The site on this MaoC-like domain-containing protein posed a mixed chemical problem. Charged side chains, exposed backbone and nonpolar groups lay close together across loops, strands and helix, and a binder had to repay the cost of stripping water from whichever it covered. All structures and binding effects described here are computed estimates that only experiment could confirm.

Target sequence: MAPNKPRLEQAVTLSQQDFDRFAEISGDHNPIHVDPQYASVTRFGATVSHGMLLFSHLRALIARSWPGATLSMQELMFPAPAYADEALTVIVEARQPDDLFTTRVVKADGSVCLEGRARIHIAEENTP

Starting nanobody (VHH) sequence: EVQLVESGGGLVQAGGSLRLSCVASGITISNDLLAWYRQPPGNERDWVATIVNTVTSYADSVKGRFTVSRDNAKNTLYLQMNSLEPEDTATYYCWDFNHRIWGQGTLVTVSS

Here is the predicted structure of the unmutated complex.
């Protein structure tokens, strides 16, 4: 019926400072995220974002779209790394007539840094 | 009776502007995920723009030229279309995701 699904997008670029700040807040100080010297000799070659930092931007988009919404289902995968200063796009897209959404963070070349699904419950009992 | 009714379509020269309206009756759209789609002649319906709360998103082909907005007091969704191109020729539909209803469509023809 609807040949294309409605979707929401937001452009995001994360810096090394963003990785360092997230490590401080989250307590996840794995050197792959915060130590460029360490990361340079790994198969990644440079520091990579925490998966949960990517997810935090997805959650922020949902929160701005539907204040007070809750998620009843959340699946997350992190197929590709996201490096500092890469242009990323956060995407929330309706999949079917139910409340199921696909969620992704993608690079400019189409690589997927975060892929998942969420069921979003919009709270409206307190709306006049 | 629940319905969405589009208006504002017509014939316009390339480079011109149009504002489409979608008036809802029988439902309140203020908290809904709303979208504009368009169906070019002989083609499938394509997503154009989405609005929910304060968040808007646009297909790449229309970014910078089209603006989606909503007037909750008038229960109306709008699409401001600027710098129109012949490729924008289509029947434009509004869609309410929450209530699963389409409008009837309004035809936009952009002549070169």

Residues are numbered sequentially along each chain, not by an antibody scheme, and every replacement was in the binder. Each candidate was compared with the incumbent, the best design so far. The first incumbent was the starting nanobody, which could not be placed reliably on the target.

Modeling suggested that, upon Val52Leu + Ser57Asp, the binder lost affinity. These replacements lengthened one CDR2 side chain and charged another, but with neither design reliably placed, contacts could not explain the result.

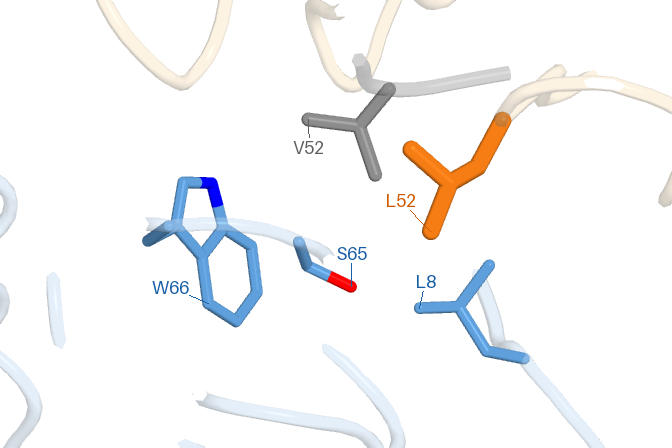
Val52Leu near the target's Leu8, Ser65 and Trp66, with the old side chain gray, the new one orange and target residues blue. In every panel, a dashed line is a polar contact in that particular model; the text follows the consensus of the predictions, so the two can differ.

The Leu33Phe + Asn98Asp variant showed poorer predicted binding. It brought an aromatic ring to CDR1 and a negative charge to CDR3. Its position was also uncertain, leaving the cause open, and the starting design stayed.

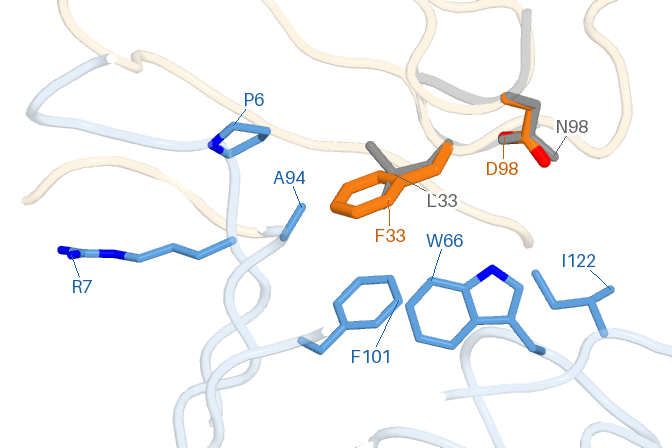
Leu33Phe + Asn98Asp with the target's Pro6, Trp66, Ala94 and Phe101.

Where Thr54Val + Phe97Trp was made, computed affinity climbed, and a credible complex appeared. In CDR3, Trp97 lay against the target's Pro6, Ala94, Asp99 and Phe101, while Val54 in CDR2 grazed the target's Arg64. The broad indole ring plausibly suited this largely nonpolar patch, although neither replacement was tested alone. Both were carried forward.

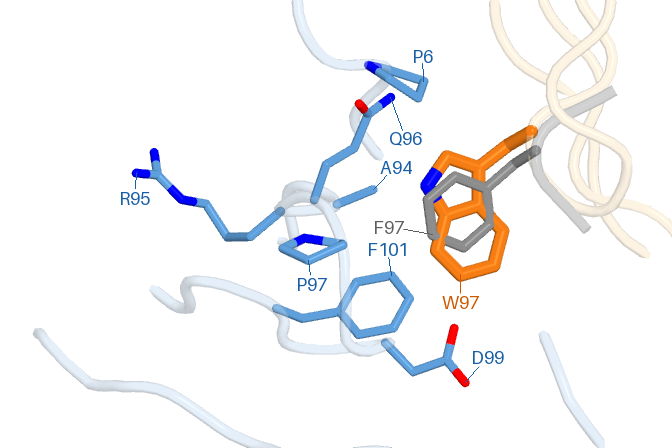
Phe97Trp with the target's Pro6, Ala94, Asp99 and Phe101.

Against the incumbent, Leu33Val + Val55Leu lost heavily on predicted affinity. Leu33 had rested on the target's Pro6 and Trp66, and Val55 on its helical Leu61, Arg64 and Ser65. The candidate had no dependable placement. Shortening one side chain may have left a gap, or lengthening the other may have crowded the helix.

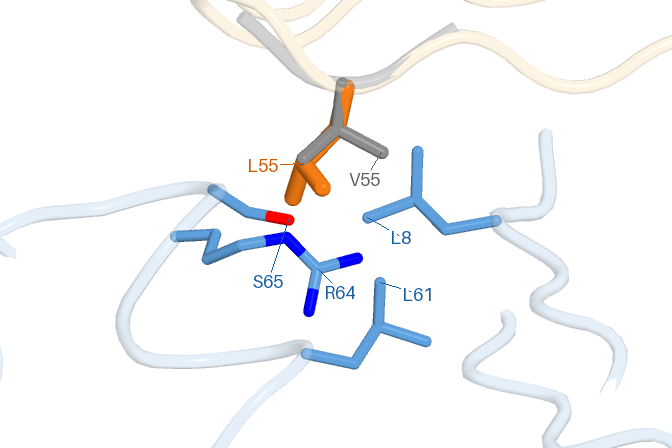
Val55Leu, overlaid on the incumbent's pose, with the target's Leu8, Leu61, Arg64 and Ser65.

Seemingly, the modeled affinity of Thr50Lys + Trp97Arg was far lower than the incumbent's. Thr50 in CDR2 had fitted against the target's Arg7 and Leu8 and hydrogen-bonded to the Arg7 backbone. With both it and the indole gone, the binding mode became uncertain. Long cations probably suited neither that close fit nor the nonpolar patch.

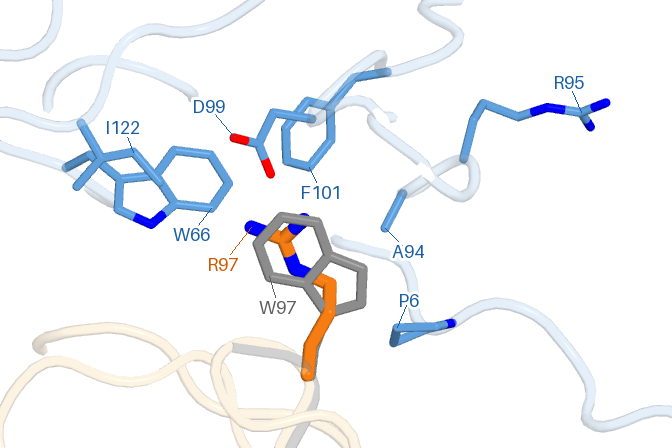
Trp97Arg, overlaid on the incumbent's pose, with the target's Pro6, Ala94, Asp99 and Phe101.

Modeling suggested that, upon Thr28Ser + Ser57Gly, the binder gained affinity. Position 28 in CDR1 made no lasting contact either way. Ser57 had touched the target's Leu8 and hydrogen-bonded to its Glu9 backbone, whereas Gly57 only skimmed that strand. Instead, the binder's Thr56 formed a backbone-to-backbone hydrogen bond with Glu9, its Val55 reached Leu8 and its Trp47 reached Pro6. The binder's Asn53 and Trp97 lost contact with the target's Pro67 and Pro6, respectively. Glycine perhaps let CDR2 settle closer to the strand. This pair became part of the incumbent.

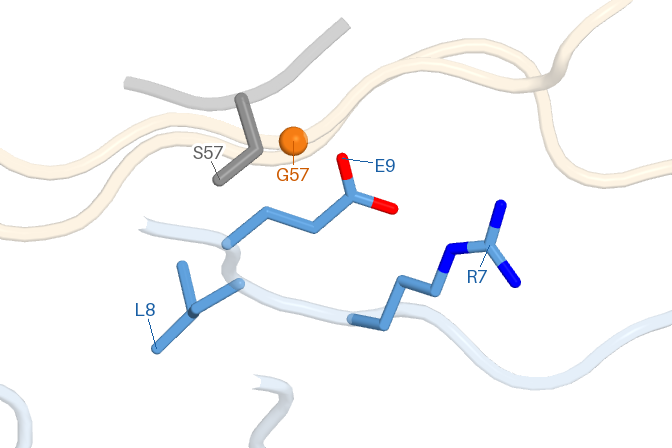
Ser57Gly beside the target's Arg7, Leu8 and Glu9.

The Val54Gly + Gly57Ser variant showed much poorer predicted binding, with no trustworthy pose. The old residues had only brushed the target, at Arg64 and at Arg7 through Glu9. Such light contacts explained little, so the loop's shape may have mattered more.

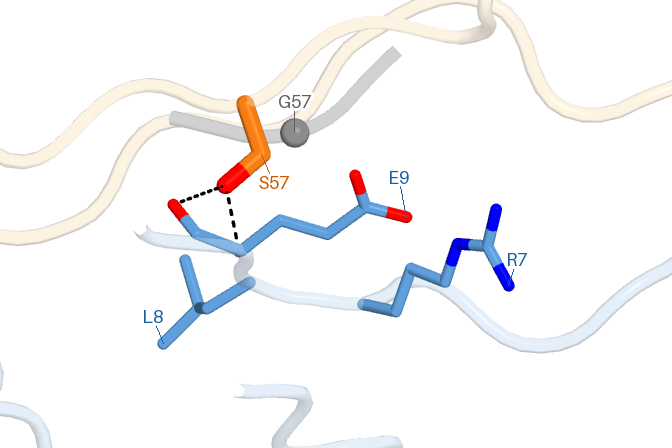
Gly57Ser beside the target's Arg7, Leu8 and Glu9.

Where Thr56Ile + Trp97Phe was made, computed affinity fell sharply and the placement became unreliable. Thr56 had supplied the backbone bond to the target's Glu9, and Trp97 had lightly touched the target from Ala94 to Phe101. Isoleucine retains the same backbone groups, so any harm from it was presumably indirect, while phenylalanine offered less surface.

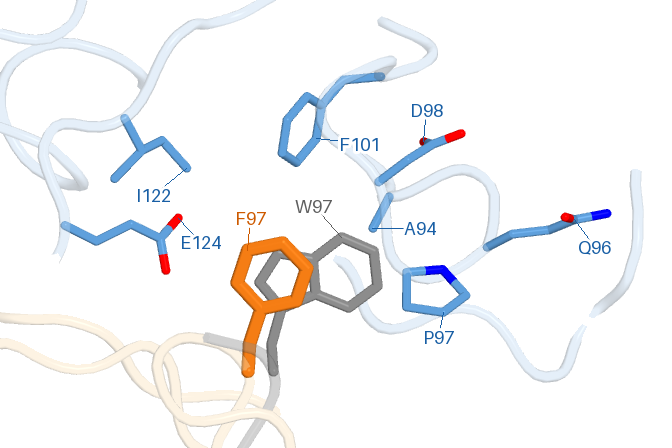
Trp97Phe with the target's Ala94, Gln96, Pro97 and Phe101.

Against the incumbent, Trp95Leu won on predicted affinity and was kept. Neither side chain at this CDR3 position made persistent contact with the target. However, the binder's Trp97 now pressed against the target's Pro6 and Gln96, while a salt bridge from the binder's Asp60 to the target's Arg7 disappeared. Removing nearby bulk may have let the indole seat better.

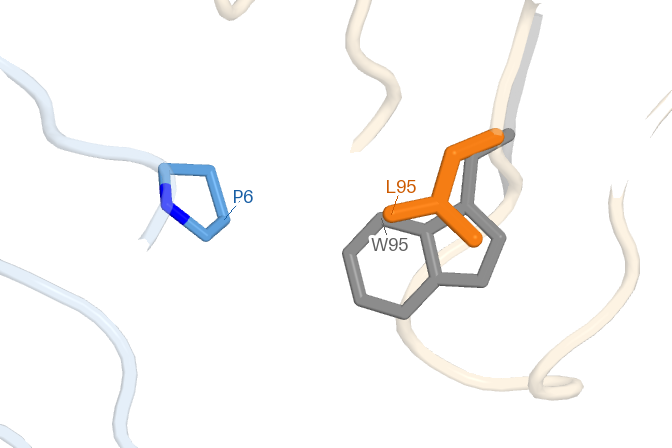
Trp95Leu with the target's Pro6.

Seemingly, the modeled affinity of Val54Gly + Trp97Phe was lower than the incumbent's. Gly54 gave up the faint touch on the target's Arg64. Trp97 had covered the target's Pro6, Ala94, Arg95 and Gln96, but Phe97 kept only Pro6 and Gln96. The binder's Leu33 also left Pro6, and its Thr50 left Arg7. New hydrogen bonds from the binder's Asn53 and Tyr58, and the restored Asp60 salt bridge, apparently did not compensate.

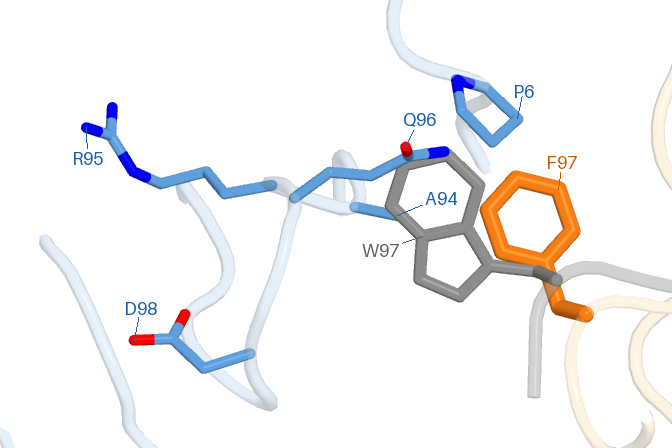
Trp97Phe with the target's Pro6, Ala94, Arg95 and Gln96.

Modeling suggested that, upon Ala35Gly + Val55Gln, the binder lost much of its affinity, along with a well-defined pose. Ala35 in CDR1 had just reached the target's Pro6, and Val55 had nestled among its Leu8, Leu61, Arg64 and Ser65. A longer, polar amide was probably ill suited to that leucine-lined space, though glycine may also have loosened the binder.

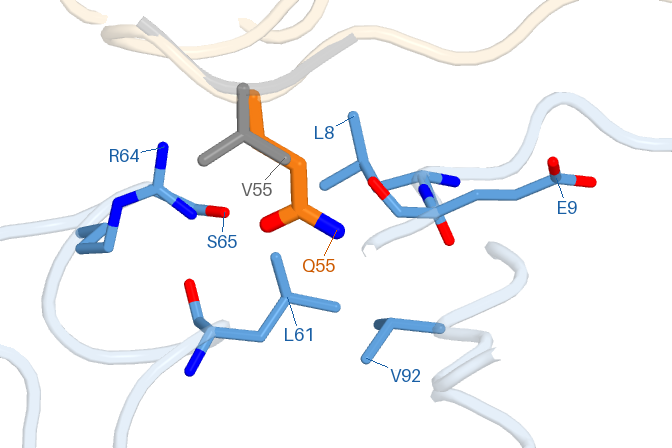
Val55Gln, overlaid on the incumbent's pose, with the target's Leu8, Leu61, Arg64 and Ser65.

The Leu33Tyr + Asn53Gln + Val55Leu variant showed far poorer predicted binding and could not be placed with confidence. Leu33 had leaned on the target's Pro6, and Asn53 had touched its Ser65 and hydrogen-bonded to its Arg64 backbone. All three side chains grew, suggesting crowding, and glutamine may have overshot the hydrogen-bond partner.

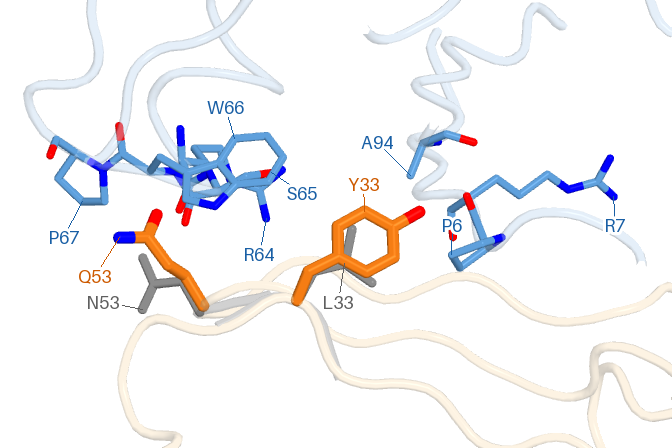
Leu33Tyr + Asn53Gln, overlaid on the incumbent's pose, with the target's Pro6, Arg64 and Ser65.

Where Val55Ile + Thr56Ile + Trp97Phe was made, computed affinity dropped steeply, leaving the pose in doubt. These positions had engaged the target's helix, its Glu9 backbone and its patch around Ala94. The last two replacements had already fared badly together, so little could be learned about Ile55.

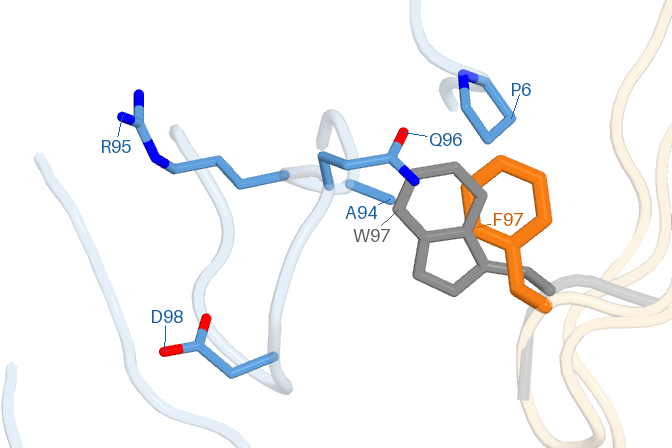
Trp97Phe, overlaid on the incumbent's pose, with the target's Pro6, Ala94, Arg95 and Gln96.

Against the incumbent, Val55Gln + Gly57Asp + Arg100Leu lost by a wide margin on predicted affinity, with no settled binding mode. Arg100 in CDR3 had hydrogen-bonded to the target's Pro97 backbone, which a leucine side chain cannot do. Glutamine again replaced a snug valine, and aspartate added bulk and a possibly repulsive charge near the target's Glu9.

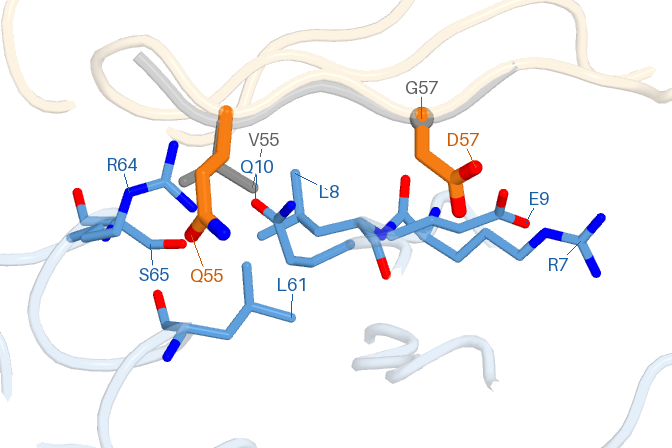
Val55Gln + Gly57Asp, overlaid on the incumbent's pose, with the target's Leu8, Glu9, Leu61 and Arg64.

Seemingly, the modeled affinity of Ser28Thr + Trp97Phe was lower than the incumbent's. Thr28 newly grazed the target's Glu125, but Phe97 held only its Ala94 and Gln96, releasing Pro6 and Arg95. The binder's Leu33 shifted from the target's Pro6 to Leu8, and its Tyr37 and Thr50 lost hydrogen bonds to the backbone of the target's Asn4 and Arg7. The smaller ring may have anchored the interface less well.

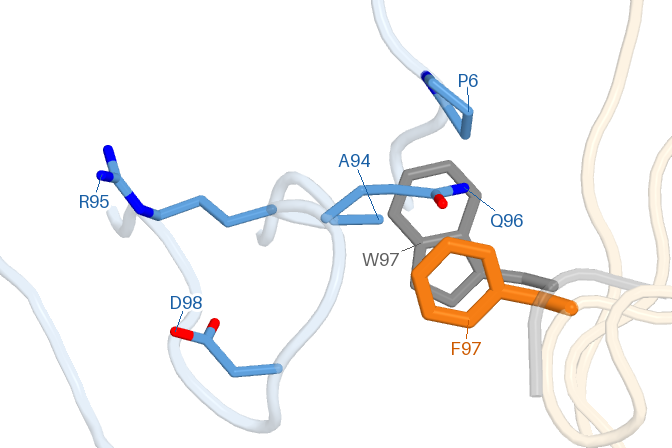
Trp97Phe with the target's Pro6, Ala94, Arg95 and Gln96.

Modeling suggested that, upon Thr50Trp + Ile51Met, the binder suffered a large loss of affinity, and its position became unclear. Thr50 had sat tightly along the target's Pro6, Arg7 and Leu8, with a hydrogen bond to the Arg7 backbone, while Ile51 had only brushed Leu8. Like lysine earlier, tryptophan was probably too large there.

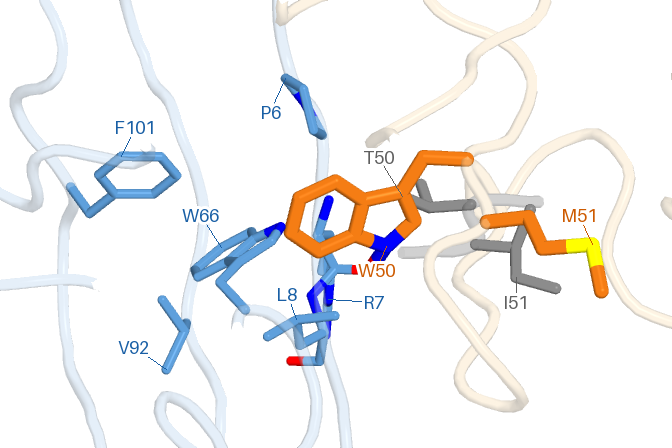
Thr50Trp + Ile51Met with the target's Pro6, Arg7, Leu8 and Trp66.

The Asn31Ile + Val55Ala + Tyr58Ile variant showed better predicted binding and was adopted. Ile31 in CDR1 grazed the target's Trp66, as asparagine had. In CDR2, Ala55 kept the target's Leu8 and Ser65 but released Leu61 and Arg64, and Ile58 kept a light touch on its Glu9 but not Arg7. The binder's Arg100 lost its hydrogen bond to the target's Pro97. These losses did not explain the gain, though alanine may have eased a tight fit.

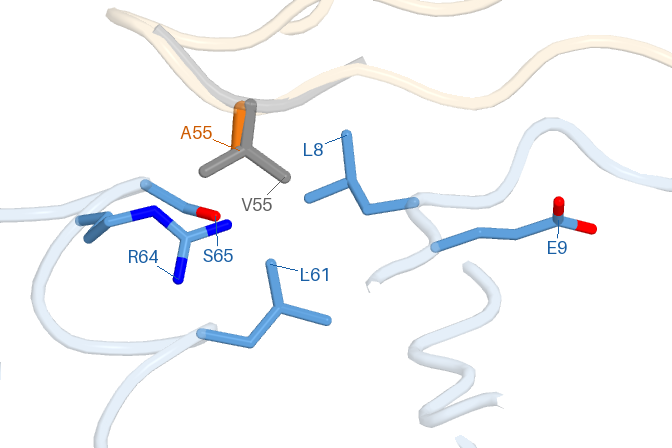
Val55Ala with the target's Leu8, Leu61, Arg64 and Ser65.

That candidate was the best overall, with a confidently modeled interface and far better predicted binding than the start. It carried Thr28Ser + Asn31Ile + Thr54Val + Val55Ala + Ser57Gly + Tyr58Ile + Trp95Leu + Phe97Trp.

Final sequence: EVQLVESGGGLVQAGGSLRLSCVASGISISIDLLAWYRQPPGNERDWVATIVNVATGIADSVKGRFTVSRDNAKNTLYLQMNSLEPEDTATYYCLDWNHRIWGQGTLVTVSS

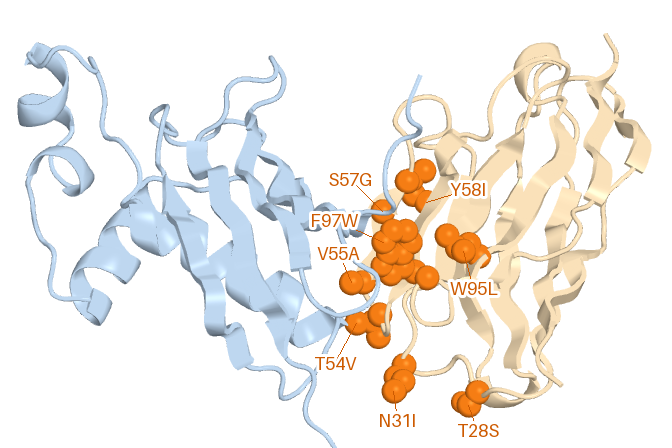
The final complex, with the target pale blue, the binder pale orange and side chains that differ from the start as orange spheres.

The predictions favored a binder that followed the target's Asn4 to Glu9 stretch closely. There the binder's Tyr37, Thr50 and Thr56 hydrogen-bonded to backbone, its Leu33 and Trp47 covered Pro6, and its framework Lys63 formed a salt bridge with Glu9. Around the target's Arg64 to Trp66, they favored compact CDR2 residues: nonpolar Val52, Val54 and Ala55, with Asn53 bonding to the Arg64 backbone. Over the target's Pro6 and Ala94 to Pro97, they favored the broad ring of Trp97, which also hydrogen-bonded to the Gln96 backbone, with the smaller Leu95 nearby in the binder. Glycine was preferred at binder position 57.

The replacements to avoid, on these predictions, were long or bulky side chains at binder position 50, anything larger than valine at 55, and phenylalanine or arginine at 97. Because all of these were tried alongside other replacements, they remain inferences from recurring patterns.